Student: The target is a DUF1659 domain-containing protein from Acetomicrobium: MAVYQPIASRLTLRLQTGADEWGKPKLKSKSIAGVDVGADASDVLTVAQAIASLLPYGLVEAQKVDTDRIA

The starting nanobody, numbered sequentially, is: QVQLVESGGGLVQAGGSLRLSCTASGRTSDLVVMAWFRQAPGKERDRVSAIVTGNGYTWYHDSVKGRFTISRDNAKNTVYLQMNSLKPEDTAVYYCAATTLERILRGLGYQYWGQGTQVTVSS

The two are predicted to dock like this:
């Protein structure tokens, strides 16, 4: 019987660096590995805000990117 | 090292208010998040509210939104939790906690904890 097994998670910060010619936000991504695969979303968002507070960009969103093994 | 000391707990009637304080001492410049947790008898410790020291982002558990306010006095290294419209369900030991960027990057845990202060809300 095959199952998904969480093996890794990373936190991706979507950061605003400006706006394009149509006024749409220009974004860049910064990723941090080693996030607990079972981390609660509110905890991860708090971490994302803490990291973003040390950067010269505004945080547009935080993403938790999960990798599962299929076995 | 960082030491956290809570104060302001006590007994209060339902509908009342309390203000908790947590003062940090020691190497506090590395702290990036300060938070309040609570633990009621027979229950797990839950995060109630948090504040990011660098940008002031605040988070609240849904059960306390609109009733509790977290704030920070940078000059005093003190975090406050203003608790209004208290309910018997808010009865718990409240803990101040804090963490650093390094700890966050390794697993999202809080590195420093106070001894706790009891809040009891009577009917």
């Amino acid at each position: 019987m095959a199952v998904y097994q969480p093996i890794a998670s990373r936190l991706t910060l979507r950061l605003q660096t400006g706006a394009d010619e149509w006024g749409k936000p220009k974004l860049k991504s910064k990723s941090i590995a080693g996030v607990d695969v079972g981390a609660d979303a509110s905890d991860v968002l708090t971490v994302a805000q803490a990291i973003a507070s040390l950067l010269p960009y505004g945080l547009v969103e935080a993403q938790k990117v999960d990798t599962d093994r299929i076995a | 090292q960082v030491q956290l000391v809570e104060s302001g707990g006590g007994l209060v009637q339902a509908g009342g208010s309390l203000r908790l304080s947590c003062t940090a001492s020691g190497r506090t410049s590395d702290l990036v998040v300060m938070a309040w947790f609570r633990q009621a008898p027979g229950k797990e410790r839950d995060r109630v509210s948090a504040i990011v020291t660098g940008n002031g982002y605040t988070w609240y558990h849904d059960s306390v939104k609109g009733r509790f306010t977290i704030s920070r006095d940078n000059a005093k290294n003190t975090v406050y939790l203003q608790m209004n419209s208290l309910k018997p369900e808010d009865t718990a030991v409240y803990y101040c906690a804090a963490t650093t960027l390094e700890r966050i990057l390794r697993g999202l845990g809080y590195q420093y904890w106070g001894q706790g202060t009891q809040v009891t809300v009577s009917s």

Tutor: All structures and binding effects here are computed, not measured.

Student: In the first round, is complex formation favoured by p.Val52Ile + p.Gly54Leu + p.Leu108Ile?

Tutor: It is predicted to be strongly disfavoured. In the binder's CDR2, Val52 sits against target Gln49 and Ala50, and Gly54 grazes Ser53; Leu108 in CDR3 has no stable contact. The variant has no reliable pose. Extra bulk may crowd the target helix, but no mutation is isolated.

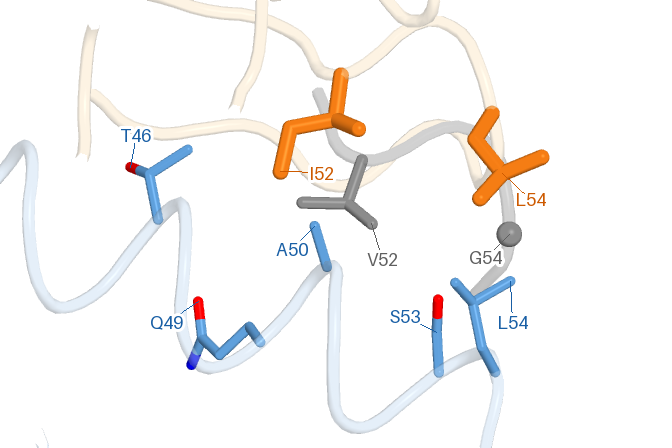
p.Val52Ile and p.Gly54Leu near target Gln49, Ala50 and Ser53, with old side chains gray, new ones orange and target residues blue. Each close-up shows one of several predicted models, with close polar atoms joined by dashes; the text follows the consensus of the predictions, so the two can differ.

Student: Does p.Val33Ile weaken the interaction?

Tutor: No, the predicted interaction tightens. In CDR1, Val33 touches target Thr46, while isoleucine also reaches Val47 and Ala50. Its extra carbon probably fills space over this largely nonpolar patch. This becomes the running best.

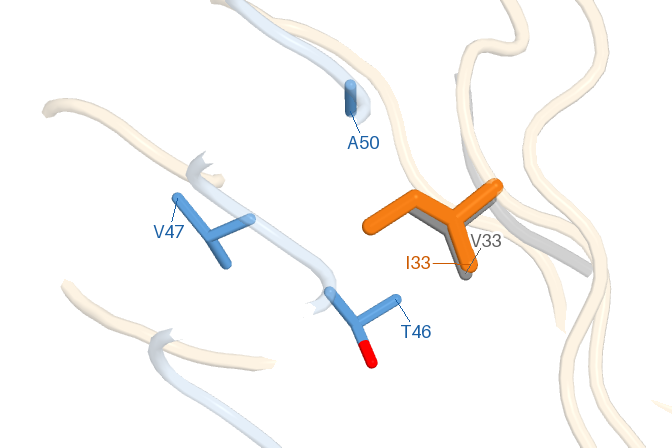
p.Val33Ile with target Thr46, Val47 and Ala50.

Student: Is p.Val32Leu + p.Asn55Asp + p.Tyr57Asn an upgrade over the running best?

Tutor: No, it's a large predicted downgrade, with no dependable pose. Binder Val32 touches target Ala50, Asn55 hydrogen-bonds to Gln49's side chain and backbone, and Tyr57 covers Leu45, Thr46 and Gln49. Losing both an amide donor and an aromatic ring could undo CDR2's hold.

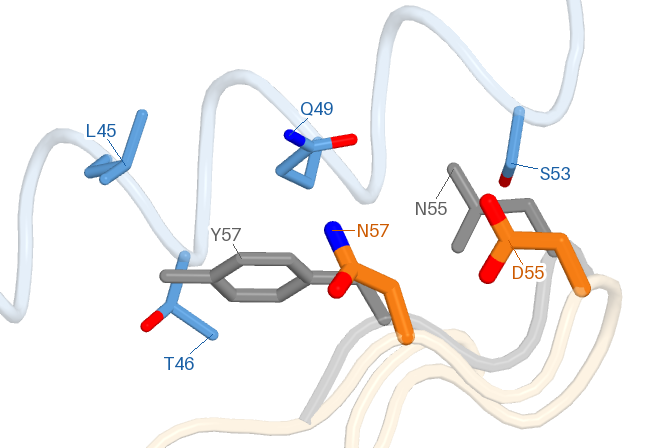
p.Tyr57Asn and p.Asn55Asp laid onto the earlier pose, with target Leu45, Thr46, Gln49 and Ser53.

Student: Does p.Leu101Ile + p.Leu108Ser + p.Gly109Ala favour the complex?

Tutor: The prediction disfavours it. In CDR3, residue 101 trades target Leu54 for Val47, Ala50 and Ile51. Ser108 gives up leucine's contact with Val47, and residue 109 stays uninvolved. Binder Arg47, in the framework, stops packing against target Asp43. These losses may outweigh the gains.

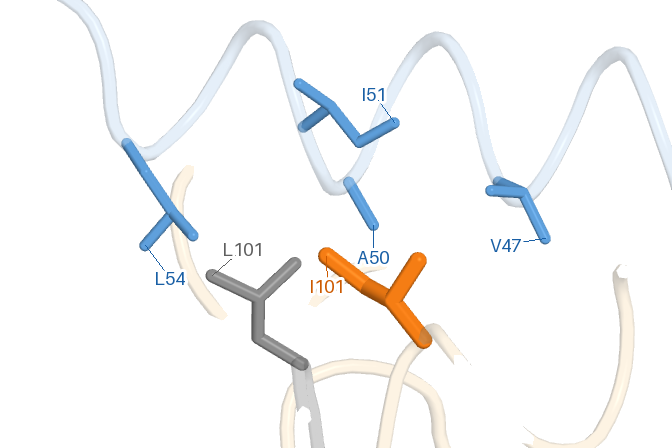
p.Leu101Ile with target Val47, Ala50, Ile51 and Leu54.

Student: Is the interaction weaker with p.Val32Leu + p.Leu101Ile + p.Leu108Ser?

Tutor: Yes, it is predicted to weaken. Binder residue 32 moves from target Ala50 to Leu54, Ile101 repeats its switch, and Ser108 again lets go of Val47. The mutations shared with the previous round are suspects, but neither appears alone.

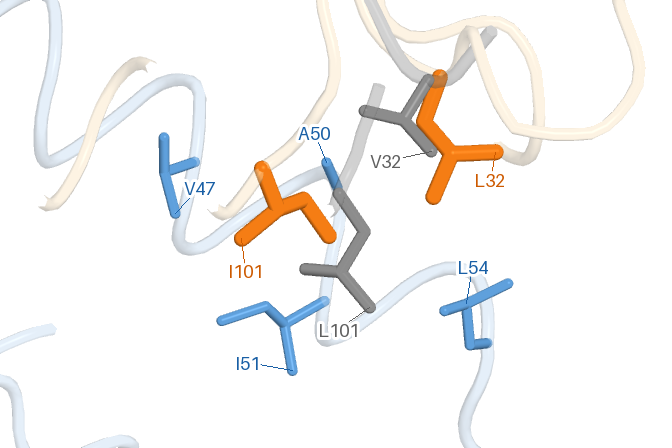
p.Leu101Ile and p.Val32Leu, the old binder laid onto the new pose, with target Val47, Ala50, Ile51 and Leu54.

Student: Would p.Ile104Leu be an upgrade?

Tutor: No, a large computed downgrade. This CDR3 residue keeps target Val47 and adds Asp43. However, binder Val32 leaves target Ala50, and binder Arg47 loses a hydrogen bond to Ser42 and its packing against Asp43. Changed branching may unsettle the neighbours, though with gains elsewhere, the contacts don't explain so large a drop.

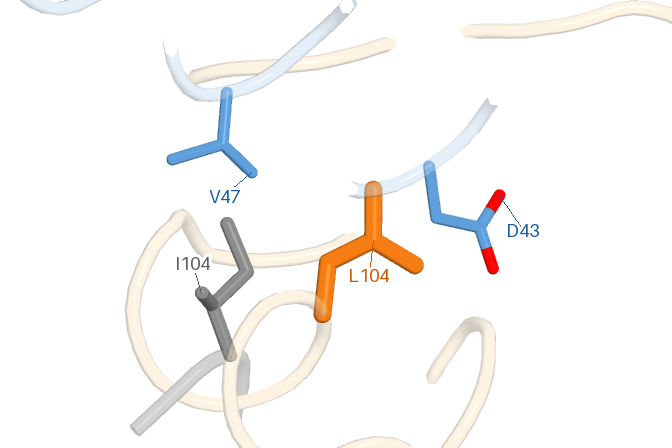
p.Ile104Leu, the old binder laid onto the new pose, with target Asp43 and Val47.

Student: Is the complex favoured by p.Leu101Tyr + p.Leu105Met + p.Leu108Arg?

Tutor: It is heavily disfavoured in the prediction, and no clear pose emerges. These CDR3 leucines meet target Leu54, Ile32 and Val47, respectively. That greasy surface may accommodate a bulky phenol or a charge poorly.

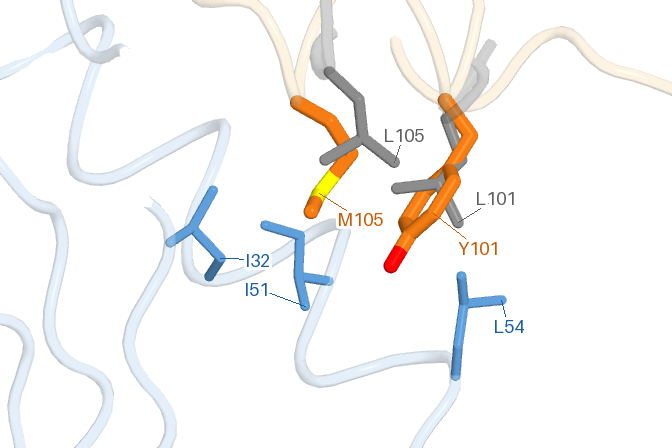
p.Leu105Met and p.Leu101Tyr with target Ile32, Ile51 and Leu54.

Student: Does p.Val52Gln + p.Leu101Met + p.Ile104Phe loosen the interaction?

Tutor: Yes, the modelled interaction weakens greatly, leaving the pose uncertain. The original side chains rest against target Gln49 and Ala50, Leu54, and Val47, respectively. Longer or bulkier replacements may not fit so near the helix.

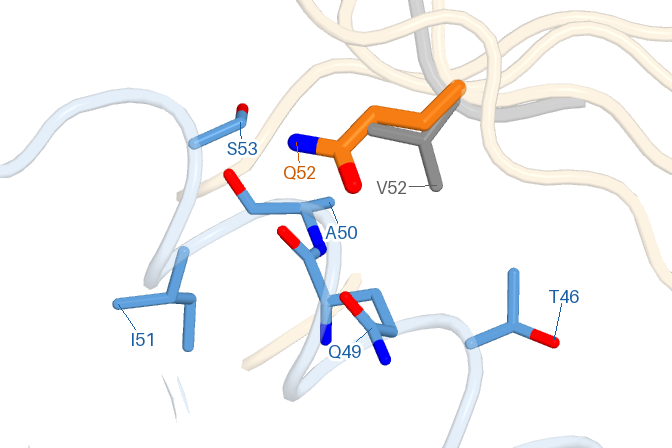
p.Val52Gln laid onto the earlier pose, with target Thr46, Gln49 and Ala50.

Student: Is p.Trp59Asn an upgrade?

Tutor: No, it's a predicted sideways move. In CDR2, tryptophan's packing against target Ser42 gives way to asparagine's hydrogen bond with Thr46. Binder Arg47 loses hydrogen bonds to Thr46 and the Ser42 backbone but gains a salt bridge to Asp40. The exchanges seem to cancel.

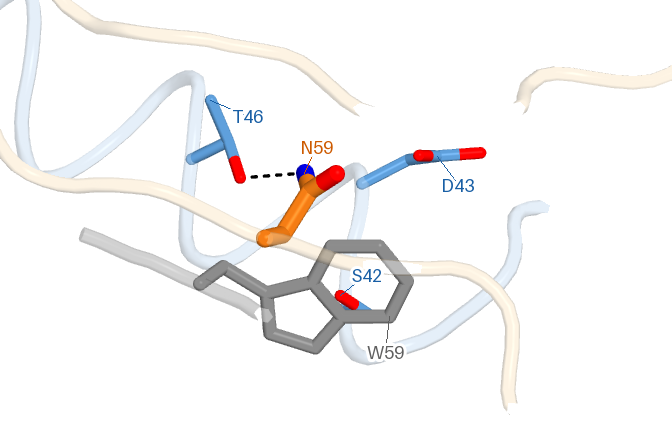
p.Trp59Asn with target Ser42, Asp43 and Thr46.

Student: Is complex formation favoured or disfavoured by p.Gly54Lys?

Tutor: Neither; predicted formation is about the same. Lysine lies against target Ser53, which glycine only brushes. There seems to be room for a long side chain, but this contact adds little.

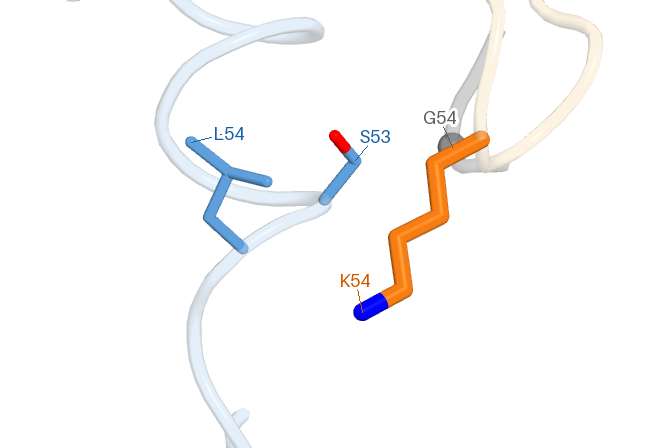
p.Gly54Lys with target Ser53 and Leu54.

Student: Does p.Ala50Leu + p.Asn55Asp + p.Leu108Met weaken the interaction?

Tutor: Yes, sharply, by prediction, and no trustworthy pose remains. Binder Ala50 in CDR2 skims target Thr46, so leucine may crowd it, while methionine replaces a leucine touching Val47. Asp55 cannot donate asparagine's side-chain hydrogen bonds to target Gln49. Both variants containing it fare badly, though neither isolates it.

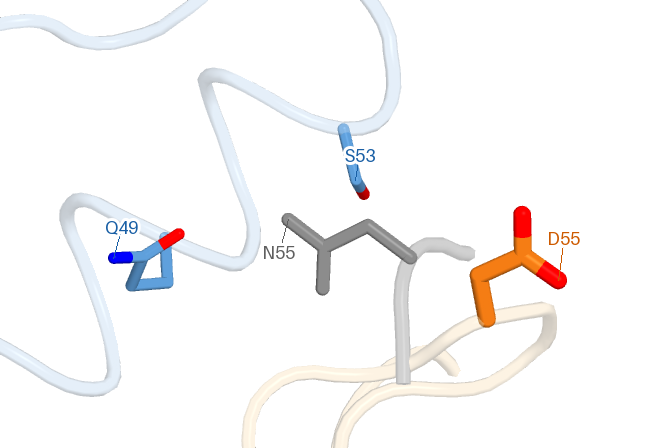
p.Asn55Asp laid onto the earlier pose, with target Gln49 and Ser53.

Student: Does p.Asn55Thr + p.Leu101Ser + p.Leu105Tyr upgrade the running best?

Tutor: No, the computed move is sideways, in a different pose. Binder Thr55 meets target Val47 instead of bonding to Gln49. Ser101 and Tyr105 leave Leu54 and Ile32, only grazing Thr46 and Gln49. That says little about their fit in the original arrangement.

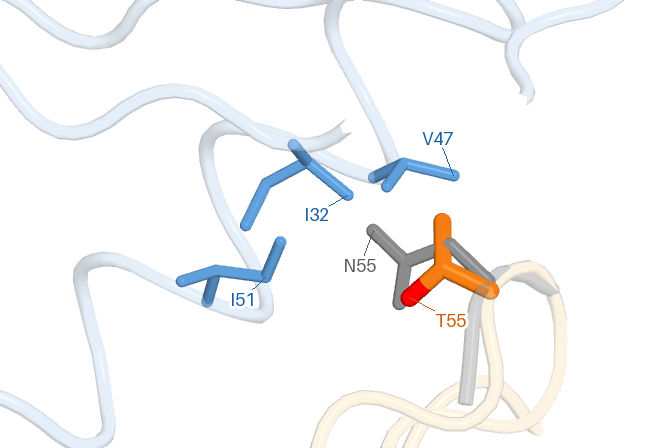
p.Asn55Thr, the old binder laid onto the new pose, with target Ile32, Val47 and Ile51.

Student: Is the complex favoured by p.Leu101Ile + p.Ile104Leu + p.Leu108Gly?

Tutor: Favoured, the prediction says, and all three carry forward. Binder Ile101 trades target Leu54 for Ala50 and Ile51, Leu104 spans Asp43 and Val47, and Gly108 releases Val47. Binder Leu105 now touches Val35 and Val47 and forms a backbone hydrogen bond with Asp36. Since Leu104 alone fares badly, context matters; perhaps glycine lets CDR3 settle.

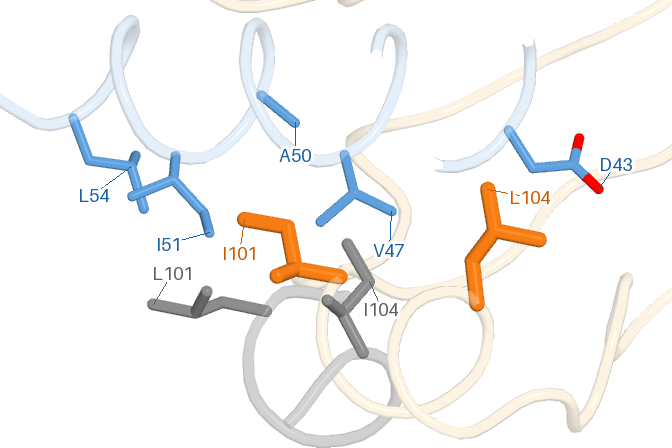
p.Leu101Ile and p.Ile104Leu with target Asp43, Val47, Ala50, Ile51 and Leu54.

Student: Does p.Val32Pro + p.Gly54Arg + p.Trp59Asn weaken the interaction?

Tutor: No, it is predicted to tighten, giving a new running best. Binder Pro32 loses only a faint touch on target Ala50. Arg54 lies along Ser53 and Leu54 and hydrogen-bonds to Ser53's backbone. Asn59 again bonds to Thr46, with binder Arg47 reaching Asp40. Asn59 was neutral earlier, so arginine's bond is a plausible but unproven contributor.

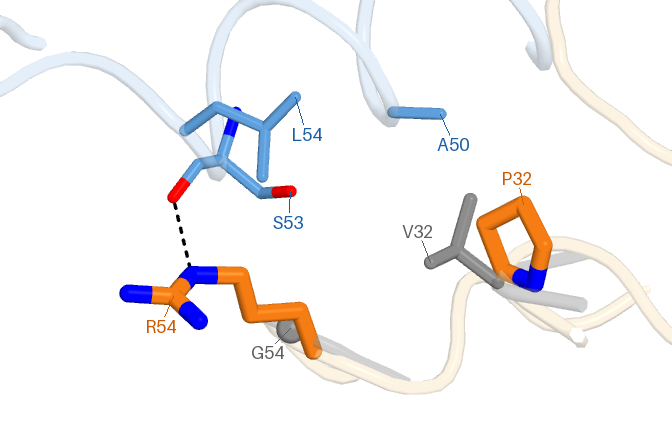
p.Gly54Arg and p.Val32Pro with target Ala50, Ser53 and Leu54.

Student: Is p.Leu104Val + p.Leu105Tyr + p.Gly107Pro an upgrade?

Tutor: No, it's a predicted downgrade. The pose shifts: binder Val104 leaves target Asp43 and Val47 for Ile51, Tyr105 moves to Lys30 and Ile51, and Pro107 meets Val47. Hydrogen bonds to the backbones of target Asp36 and Gln49 disappear, which may explain the decline.

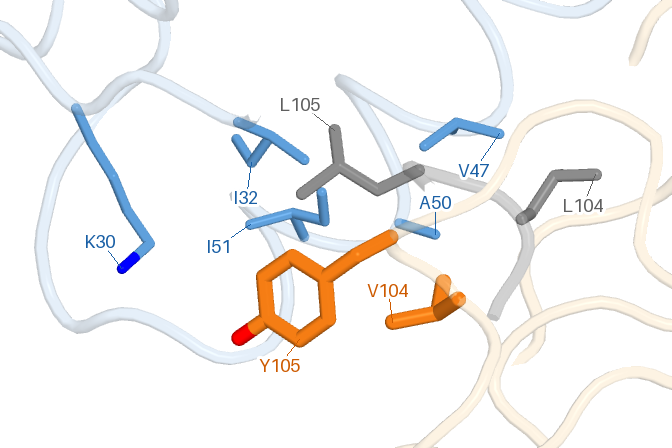
p.Leu105Tyr and p.Leu104Val, the old binder laid onto the new pose, with target Lys30, Val47 and Ile51.

Student: Does p.Tyr57Phe + p.Ile101Phe + p.Leu104Ile favour complex formation?

Tutor: It is strongly disfavoured in the model. Binder Phe57 and Ile104 keep their predecessors' partners, and Phe101 adds target Leu54 to Ala50 and Ile51. The contacts don't explain this result.

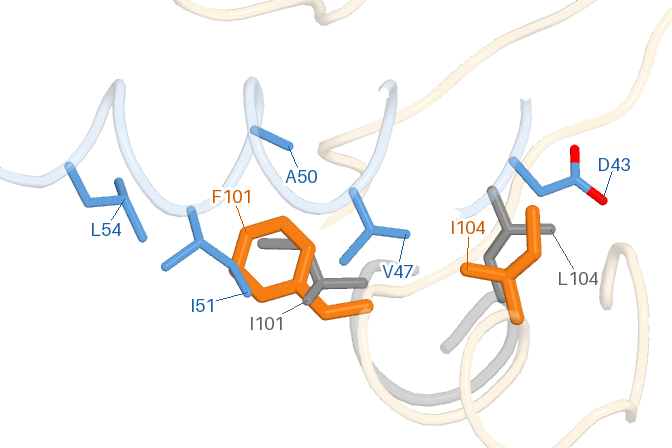
p.Ile101Phe and p.Leu104Ile with target Asp43, Val47, Ala50, Ile51 and Leu54.

Student: Is the interaction weakened by p.Ile33Trp + p.Val52Ser + p.Tyr110Phe?

Tutor: Yes, severely in the prediction, with no convincing pose. Binder Ile33 and Val52 both cover target Thr46 and Ala50, while Tyr110 in CDR3 scarcely reaches Asp43. Tryptophan may overfill the shared patch as serine removes nonpolar surface.

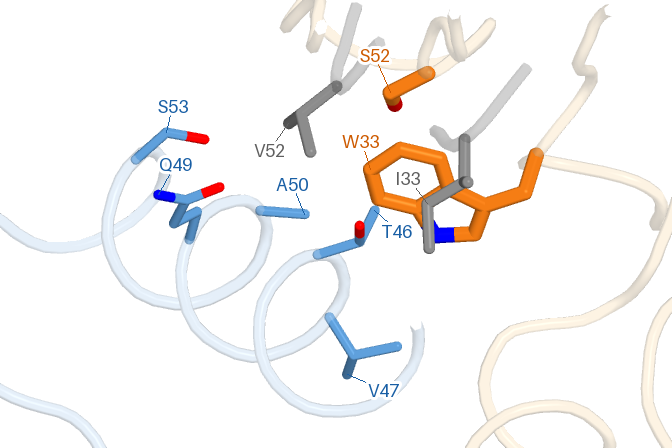
p.Ile33Trp and p.Val52Ser with target Thr46, Gln49 and Ala50.

Student: Which design is best overall?

Tutor: The one carrying p.Val32Pro + p.Val33Ile + p.Gly54Arg + p.Trp59Asn + p.Leu101Ile + p.Ile104Leu + p.Leu108Gly. It is predicted to bind far better than the start, with a confidently modelled interface: QVQLVESGGGLVQAGGSLRLSCTASGRTSDLPIMAWFRQAPGKERDRVSAIVTRNGYTNYHDSVKGRFTISRDNAKNTVYLQMNSLKPEDTAVYYCAATTIERLLRGGGYQYWGQGTQVTVSS

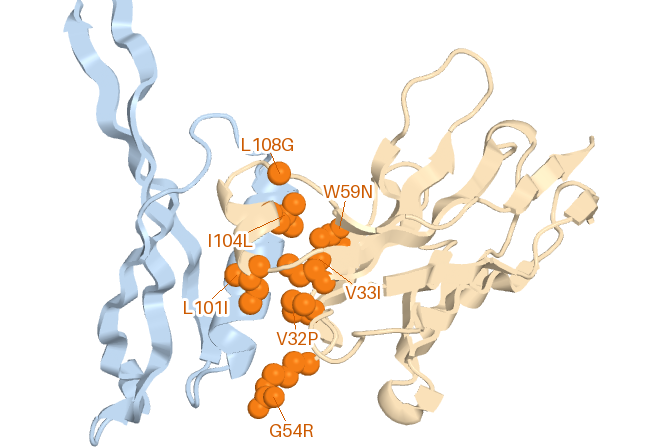
The final complex, target pale blue and binder pale orange, with side chains that differ from the start as orange spheres.

Student: What does this target want from a binder?

Tutor: The predictions favour medium-sized aliphatic side chains at binder positions 33, 52, 101, 104 and 105, covering target Thr46, Val47, Ala50, Ile51 and nearby Val35. Binder Tyr57 adds a ring over Leu45, Thr46 and Gln49.

Around that core they favour polar partners: binder Arg47 for target Asp40 and Asp43, Asn55 for Gln49, Arg54 for Ser53's backbone, and Asn59, or the original tryptophan, at position 59. Binder residues 105 and 106 also hydrogen-bond to the backbone of the target's Gly34–Asp36 loop.

They argue against aromatics at binder positions 33, 101 and 104, polar residues at 52, and aspartate at 55, although that evidence comes only from combined mutations. Even swapping isoleucine for leucine in CDR3 needs judging together with its neighbours.